Editing an antibody Fv against a bacterial monooxygenase family protein

The target is an antibiotic biosynthesis monooxygenase family protein from Gammaproteobacteria: MYTVLYRWKIHHGKQDAFISGWEVITDHYLANHGALGARLHKISDNNFAAYAQWASKEARDIAFSLNDAPQQAVEKMQESIISSLYPIEMYVISDKLNYNKAKQSNA

The starting antibody Fv is: VH: EVQLVQSGAEVKKPGSSVKVSCKASGYNFTDLAVHWVRQAPGQGLEWIGEIRVKKGKTNYNQKFKDRATLTVDKSTSTAYMELSSLRSEDTAVYYCARFVGPRSSSTLQDIWGQGTLVTVSS VL: DIQMTQSPSSVSASVGDRVTITCKASQGIMFFLAWYQQKPGKSPKLLIYAFFNRQSGVPSRFSDSGSGTDFTLTISSLQPEDFATYFCQQRLRRPRTFGGGTKVEIK

This is the structural model for those sequences.
């Protein structure tokens, strides 16, 4: 499983705009491209990280080459960002997450 | 090998139209967009638009929206750019391109066609 | 539209010189910035996209740096084959826009 860690520093007071833009963009990639989901994390008031899963490295490259996410959401997220660190590309080699432990699905 | 091969140079009169072809080979044509960029003699690069091959969705630079038409023929892996109502200032080299950075895999690299000179003169 | 302001418009340099070209975006473009080289009569050639991602076959003497809106291409030791025109491009928003170019000429 191919995964990517994103990290941003954002302008003070722009947290809600950043989160809103990120959510719309993430939903777009999930619905229309090979994204498998992401979690947005708060490190501190002005520092955020996202852990994103993709079907493949090529799926992410295609998605970003097309770059067709809603323009207003892209603008809103962008205006909130002071800087971005270079994304870290990773592959899952061991998985101990129990996503369904607290929630039973179909038997 | 991955290539974009364009049609040959054209000489056109003002008010006419030109249609430039761009044949793709060596990759899955329907997965990506084809971009069109022009360069007037001694000038910089200007993006005309793109077409997402799979669904035929186009995005145009507003400057060209009324005169440019981008199409694809999936059966021949060929993209087309048509520019109507030609003027002398449309004299340029027209390029097709695939924009995918080198970051992910060696099979998804940027590729540019060789360019097509279109000369508009009376 | 995102304006890409590139400087200088030209530079005269000798083999072995360090050459620095700058590009400023009118709005933040995160990491969606490409650098191209173009020789007379040839199509543009991608050098670097999204920081430190050199295209296959591009020498390590080409490097970039930058943040949000301000970007730099550096050629650490100019070689005879590097005399060309260089362009930046943003790929975040439509229309895709290019800098005006920097011609690197032999002194």
């Amino acid at each position: 499983m191919y995964t990517v860690l994103y990290r941003w520093k954002i302008h003070h007071g722009k947290q809600d705009a950043f989160i809103s833009g990120w959510e719309v963009i993430t939903d777009h990639y999930l619905a229309n491209h090979g994204a498998l989901g992401a979690r947005l994390h708060k490190i501190s008031d002005n520092n955020f990280a996202a852990y994103a899963q993709w079907a493949s490295k090529e799926a992410r490259d295609i998605a970003f080459s097309l770059n067709d996410a809603p323009q207003q959401a892209v603008e809103k997220m962008q205006e909130s960002i002071i800087s971005s660190l270079y994304p870290i590309e990773m592959y899952v080699i061991s998985d101990k997450l129990n996503y369904n432990k607290a929630k039973q699905s179909n038997a | 090998e991955v290539q974009l091969v364009q049609s040959g140079a054209e000489v056109k009169k003002p008010g006419s139209s030109v249609k430039v072809s761009c044949k793709a080979s060596g990759y899955n044509f329907t997965d990506l967009a084809v971009h069109w960029v022009r360069q007037a003699p001694g000038q910089g690069l200007e993006w005309i638009g793109e077409i997402r091959v799979k669904k035929g969705k186009t995005n145009y630079n507003q400057k060209f929206k009324d005169r440019a038409t981008l199409t694809v023929d999936k059966s021949t892996s060929t993209a087309y750019m048509e520019l109507s109502s030609l003027r002398s200032e449309d004299t340029a080299v027209y390029y097709c391109a695939r924009f995918v950075g080198p970051r992910s895999s060696s099979t998804l690299q940027d590729i540019w066609g060789q360019g097509t000179l279109v000369t508009v003169s009376s | 539209d995102i304006q890409m302001t590139q400087s200088p418009s030209s530079v005269s340099a000798s083999v072995g010189d360090r050459v620095t070209i700058t590009c400023k975006a009118s709005q933040g473009i995160m990491f969606f910035l490409a650098w191209y080289q173009q020789k007379p009569g040839k199509s543009p050639k991608l050098l670097i996209y999204a920081f430190f991602n050199r295209q296959s076959g591009v020498p390590s003497r080409f490097s970039d740096s930058g943040s949000g809106t301000d970007f730099t291409l550096t050629i650490s030791s100019l070689q005879p084959e590097d005399f060309a025109t260089y362009f930046c491009q943003q790929r975040l928003r439509r229309p895709r826009t290019f800098g005006g170019g920097t011609k690197v000429e032999i002194k």

H: and L: mark the binder's heavy and light chains, numbered sequentially along each rather than by an antibody scheme. Unprefixed residues are the target's. All structures and binding outcomes here are computed, not measured.

The site is largely helical. At the start, H:Leu32 rests on Ile62, while H:Arg52 lies against Leu66 and forms a salt bridge with Asp68. Light-chain phenylalanines cover Phe64, Tyr86 and Pro87, and CDR-L3 hydrogen-bonds to Leu66 and Asn67 and pairs L:Arg93 with Glu75. Each round edits the best design so far, called the parent.

With H:Ser105Pro applied in round 1, predicted binding is enhanced. This CDR-H3 serine hydrogen-bonds to Glu58, whereas proline sits against Glu89 in a shifted pose. H:Asp31 now meets Ile62, H:Thr107 meets Lys57, and the H:Gly101 backbone bonds to Ser65. In exchange, H:Leu108 leaves Glu58 and L:Phe31 leaves Phe64 and Pro87. Proline may stiffen the loop in a shape that suits the site. The edit is kept.

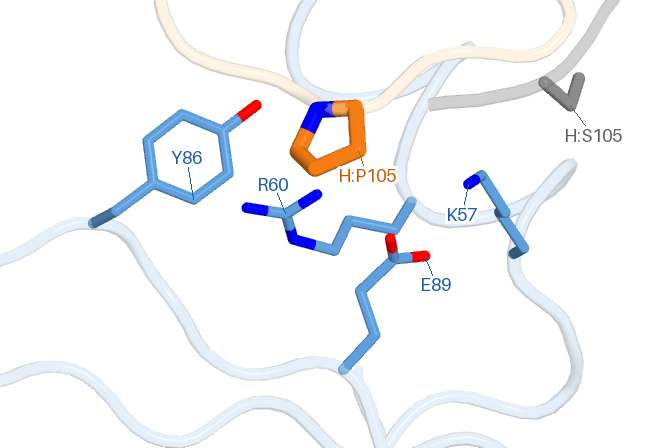
H:Ser105Pro near Lys57, Arg60, Tyr86 and Glu89, with the old binder laid onto the new pose, the old side chain gray, the new one orange and target residues blue. Only one of the repeated predictions is pictured each time, with dashes for its possible hydrogen bonds; the text counts only contacts that most of the models share.

Assuming the binder acquires H:Arg103Tyr, H:Ser106Gly and L:Phe52Gly in round 2, the complex is expected to be about as stable as before. H:103 trades a hydrogen bond to Ser84 for packing against Phe64, while the glycines give up H:Ser106's bond to Asp61 and L:Phe52's contact with Tyr86. Gains and losses may cancel. The parent stays.

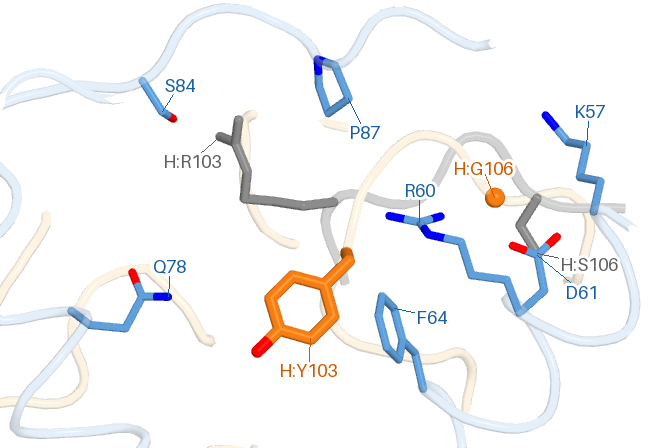
H:Arg103Tyr and H:Ser106Gly, with Lys57, Asp61, Phe64 and Ser84.

When round 3 introduces H:Leu32Phe and L:Arg91Gln, modelled binding improves. In CDR-H1, phenylalanine takes over leucine's contact with Ile62, perhaps covering that hydrophobic side chain more fully. L:91 bonds to Asn67 through its backbone either way, and H:Gly101 loses its bond to Ser65. This round cannot divide the credit, and both edits carry forward.

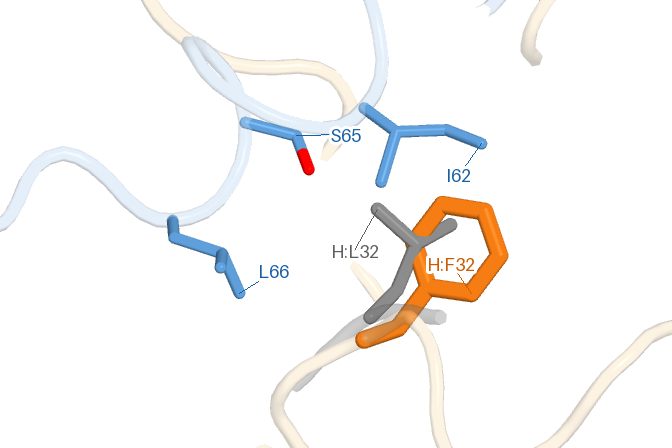
H:Leu32Phe beside Ile62, Ser65 and Leu66.

Edited by H:Arg103Tyr alone in round 4, the binder is predicted to bind far more strongly. In this parent the arginine already lies against Phe64, and tyrosine does likewise, while L:Leu92 gains contact with Glu75. An aromatic ring is plausibly a better partner for Phe64 than a flexible, charged chain. The glycines may have masked this benefit in round 2, although the parent also differed. The tyrosine is kept.

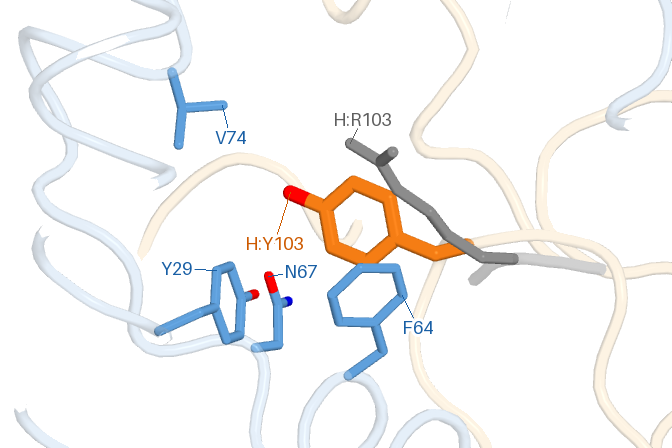
H:Arg103Tyr among Tyr29, Phe64, Asn67 and Val74.

As a result of H:Asp31Trp in round 5, predicted affinity decreases. Both side chains touch Ile62 from CDR-H1, so the large indole finds no new partner, and H:Arg52 loses its packing against Asp68. Extra bulk here may disturb the neighboring loop's fit. The aspartate stays.

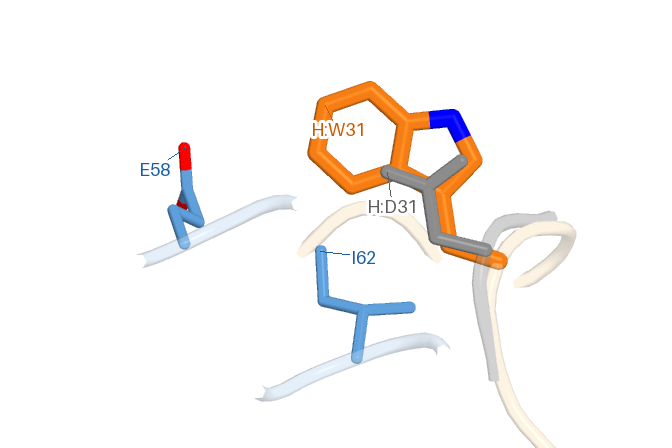
H:Asp31Trp with Glu58 and Ile62.

The computed outcome for H:Phe32Leu in round 6, compared with the parent, is a large loss. Leucine still reaches Ile62, but the H:Ser104 backbone loses its bond to Arg60. This reversal isolates one edit from round 3 and shows that the phenylalanine matters, possibly because its broader surface also helps seat CDR-H3. The parent retains it.

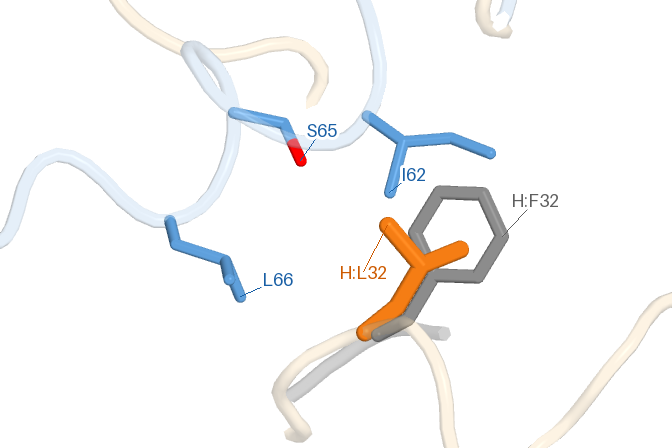
H:Phe32Leu beside Ile62, Ser65 and Leu66.

With H:Val100Gln and H:Pro102Thr applied in round 7, predicted binding is reduced. Valine only grazes Ser65, and glutamine does little more at Asp61 and Ser65. Threonine loosens the contact proline makes with Asn67. Further along CDR-H3, H:Ser104 loses its backbone bond to Arg60 and H:Pro105 leaves Glu89, which suggests a change in loop shape. Neither edit is kept.

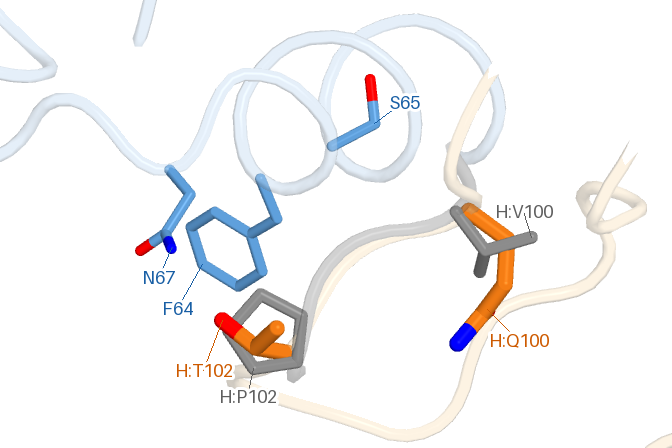
H:Pro102Thr and H:Val100Gln near Phe64, Ser65 and Asn67.

Assuming the parent takes on H:Glu50Arg, H:Phe99Val and H:Ser106Phe in round 8, the complex is expected to be far less stable. The original residues make only glancing contact: H:Glu50 with Leu66, H:Phe99 with Ser65, and H:Ser106 with Lys57 and Asp61. The variant cannot be placed reliably on the target, so there are no new contacts to interpret. The charge reversal or the size changes might disrupt how the loops are supported. All are dropped.

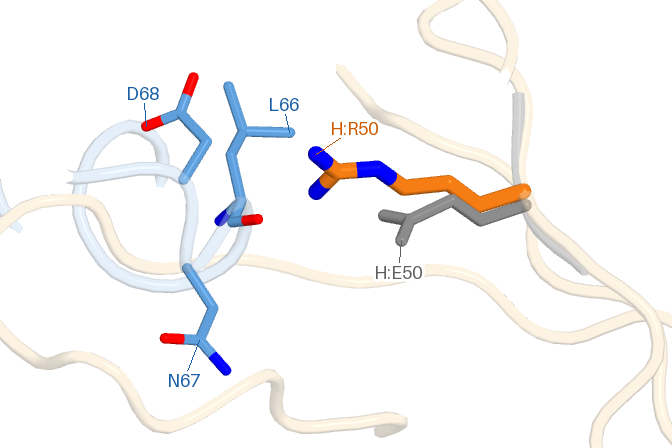
H:Glu50Arg near Leu66, Asn67 and Asp68, with the variant laid onto the parent's pose.

When H:Val100Ile and L:Arg93Pro enter in round 9, modelled binding is greatly weakened. Isoleucine, like valine, just brushes Ser65. Proline in CDR-L3 gives up arginine's salt bridge to Glu75 and its packing against Gln71. CDR-H3 also rearranges, losing backbone bonds to Arg60 and contact with Asn67 while gaining other contacts at Lys57, Arg60 and Ile62. Proline looks the likelier cause, but it is not tested alone. The parent stands.

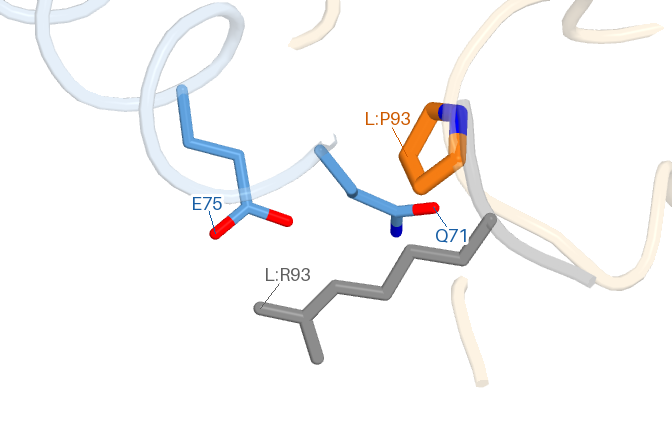
L:Arg93Pro with Gln71 and Glu75.

Edited by H:Tyr103Asn and L:Asn53Tyr in round 10, the binder is predicted to bind less strongly. Asparagine still touches Phe64, the new CDR-L2 tyrosine turns a faint contact with Tyr86 into packing, and the H:Pro105 backbone gains a bond to Lys57. Those gains may fail to repay the loss of a ring against Phe64, which would agree with round 4. Both edits are discarded.

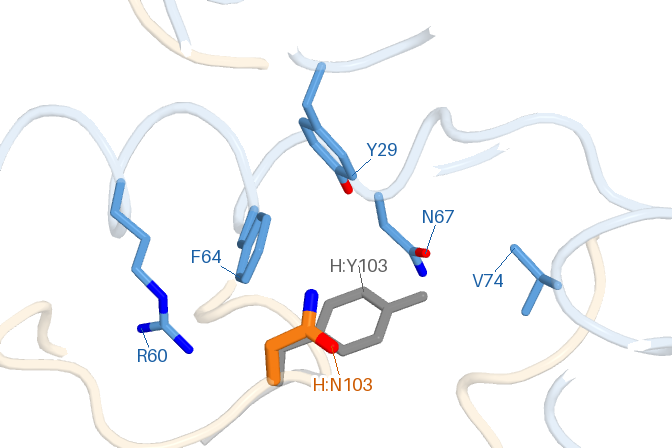
H:Tyr103Asn among Tyr29, Arg60, Phe64, Asn67 and Val74.

As a result of H:Thr107Ser, L:Met30Phe and L:Gln91Asn in round 11, predicted affinity increases. In CDR-L1, methionine meets only Gln78, whereas phenylalanine spreads across Glu75, Gln78 and Glu79, presumably over the carbon portions of these polar side chains. H:Ser107 keeps the backbone bond to Asp61 but sheds threonine's other bond to it and the Lys57 contact. L:91 keeps its backbone bond to Asn67, and L:Asn53 gains a hydrogen bond to Tyr86. The edits share the credit and all join the parent.

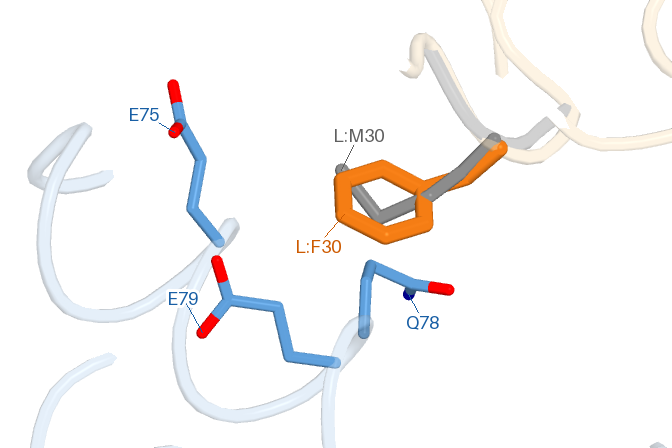
L:Met30Phe against Glu75, Gln78 and Glu79.

The computed outcome for H:Tyr103Phe in round 12, set against the parent, is a wash. Either ring lies on Phe64, and H:Ser106 picks up a bond to Asp61. The ring seems to be what counts, with the hydroxyl dispensable. Tyrosine stays.

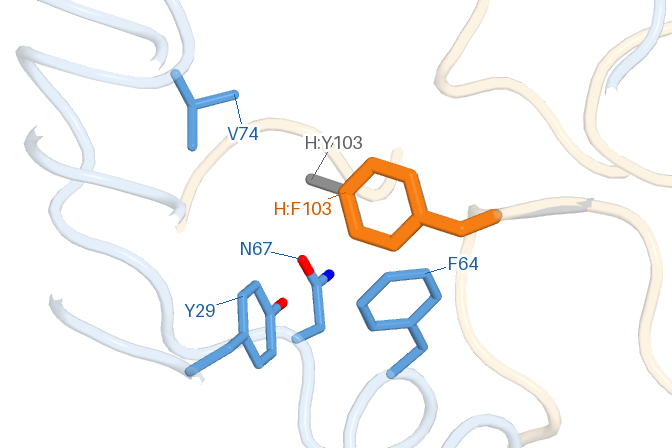
H:Tyr103Phe among Tyr29, Phe64, Asn67 and Val74.

With L:Arg96Glu applied in round 13, predicted binding is maintained. Both side chains merely skim Asn67 from the end of CDR-L3, probably too loosely for even a charge reversal to register. The edit is not adopted.

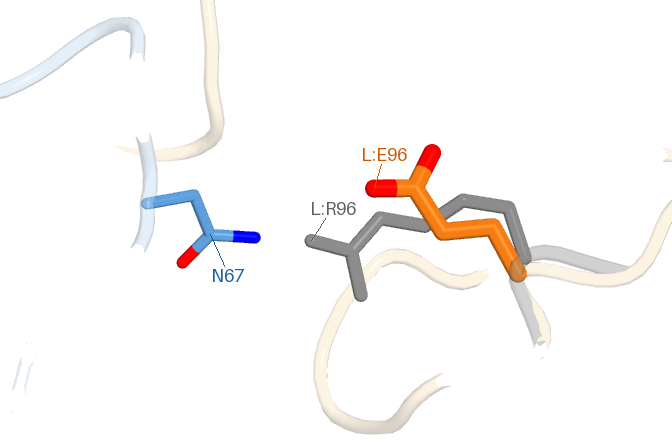
L:Arg96Glu near Asn67.

Assuming the binder acquires L:Leu92Met in round 14, the complex is expected to be about as stable as before. Methionine keeps this CDR-L3 position's backbone bond to Gln71 but loses leucine's packing against Glu75, which apparently contributes little. Leucine stays.

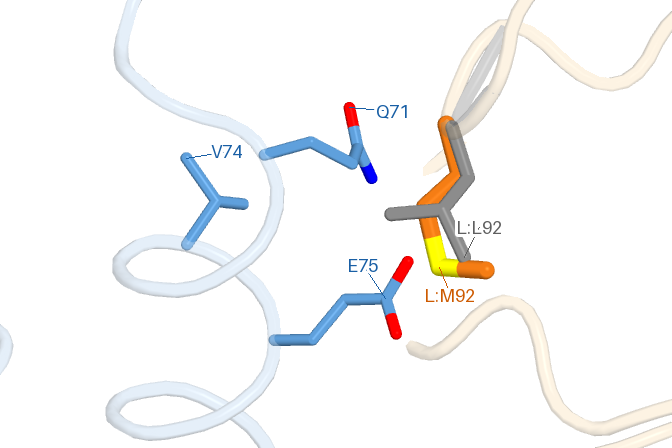
L:Leu92Met with Gln71, Val74 and Glu75.

When round 15 introduces L:Arg96Asn, modelled binding is essentially unchanged. Arginine's faint touch on Asn67 gives way to no consistent contact at all. Together with round 13, this suggests the interface asks little of this side chain. The parent is retained.

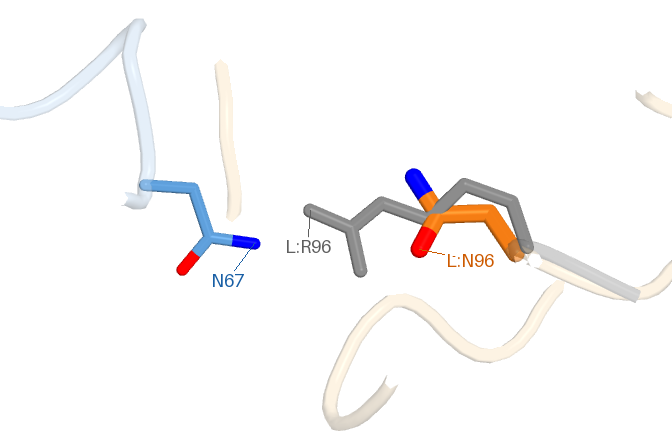
L:Arg96Asn near Asn67.

Edited by L:Arg93Gln in round 16, the binder is predicted to bind about as strongly. Glutamine replaces the salt bridge to Glu75 with a hydrogen bond and also rests against Gln71. A neutral polar partner seems sufficient, so lost charge alone is unlikely to explain round 9. Arginine stays.

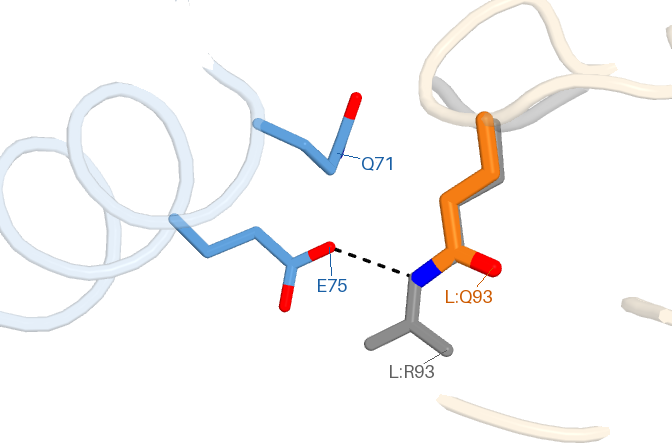
L:Arg93Gln with Gln71 and Glu75.

The best design overall comes from round 11 and is predicted to bind far better than the start, with a confidently modelled interface. It carries H:Leu32Phe, H:Arg103Tyr, H:Ser105Pro, H:Thr107Ser, L:Met30Phe and L:Arg91Asn.

Its sequence is: VH: EVQLVQSGAEVKKPGSSVKVSCKASGYNFTDFAVHWVRQAPGQGLEWIGEIRVKKGKTNYNQKFKDRATLTVDKSTSTAYMELSSLRSEDTAVYYCARFVGPYSPSSLQDIWGQGTLVTVSS VL: DIQMTQSPSSVSASVGDRVTITCKASQGIFFFLAWYQQKPGKSPKLLIYAFFNRQSGVPSRFSDSGSGTDFTLTISSLQPEDFATYFCQQNLRRPRTFGGGTKVEIK

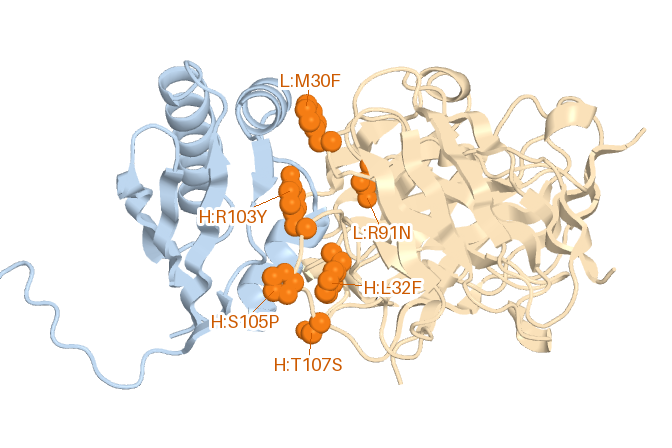
The whole final complex, with the target pale blue, the binder pale orange and side chains that differ from the start as orange spheres.

For this target, the predictions most clearly favor aromatic rings on two hydrophobic helix residues: phenylalanine at H:32 against Ile62, and tyrosine or phenylalanine at H:103 against Phe64. They also favor proline at H:105, lying on Tyr86, Pro87 and Glu89, in a CDR-H3 whose backbone bonds to Arg60 and Asp61. Around that core, H:Arg52 pairs with Asp68, CDR-L3 hydrogen-bonds to Leu66, Asn67 and Gln71, and either arginine or glutamine at L:93 serves Glu75. Phenylalanine at L:30 appears to suit the surface from Glu75 to Glu79, though it is only tested alongside other edits. L:92 tolerates methionine, and L:96 tolerates changes of charge.

The predictions disfavor tryptophan at H:31, leucine at H:32 and arginine at H:103. On the weaker evidence of combined edits, they also caution against asparagine at H:103, proline at L:93, replacing H:Pro102, and large changes of charge or size at H:50, H:99 and H:106, however little those three touch the target.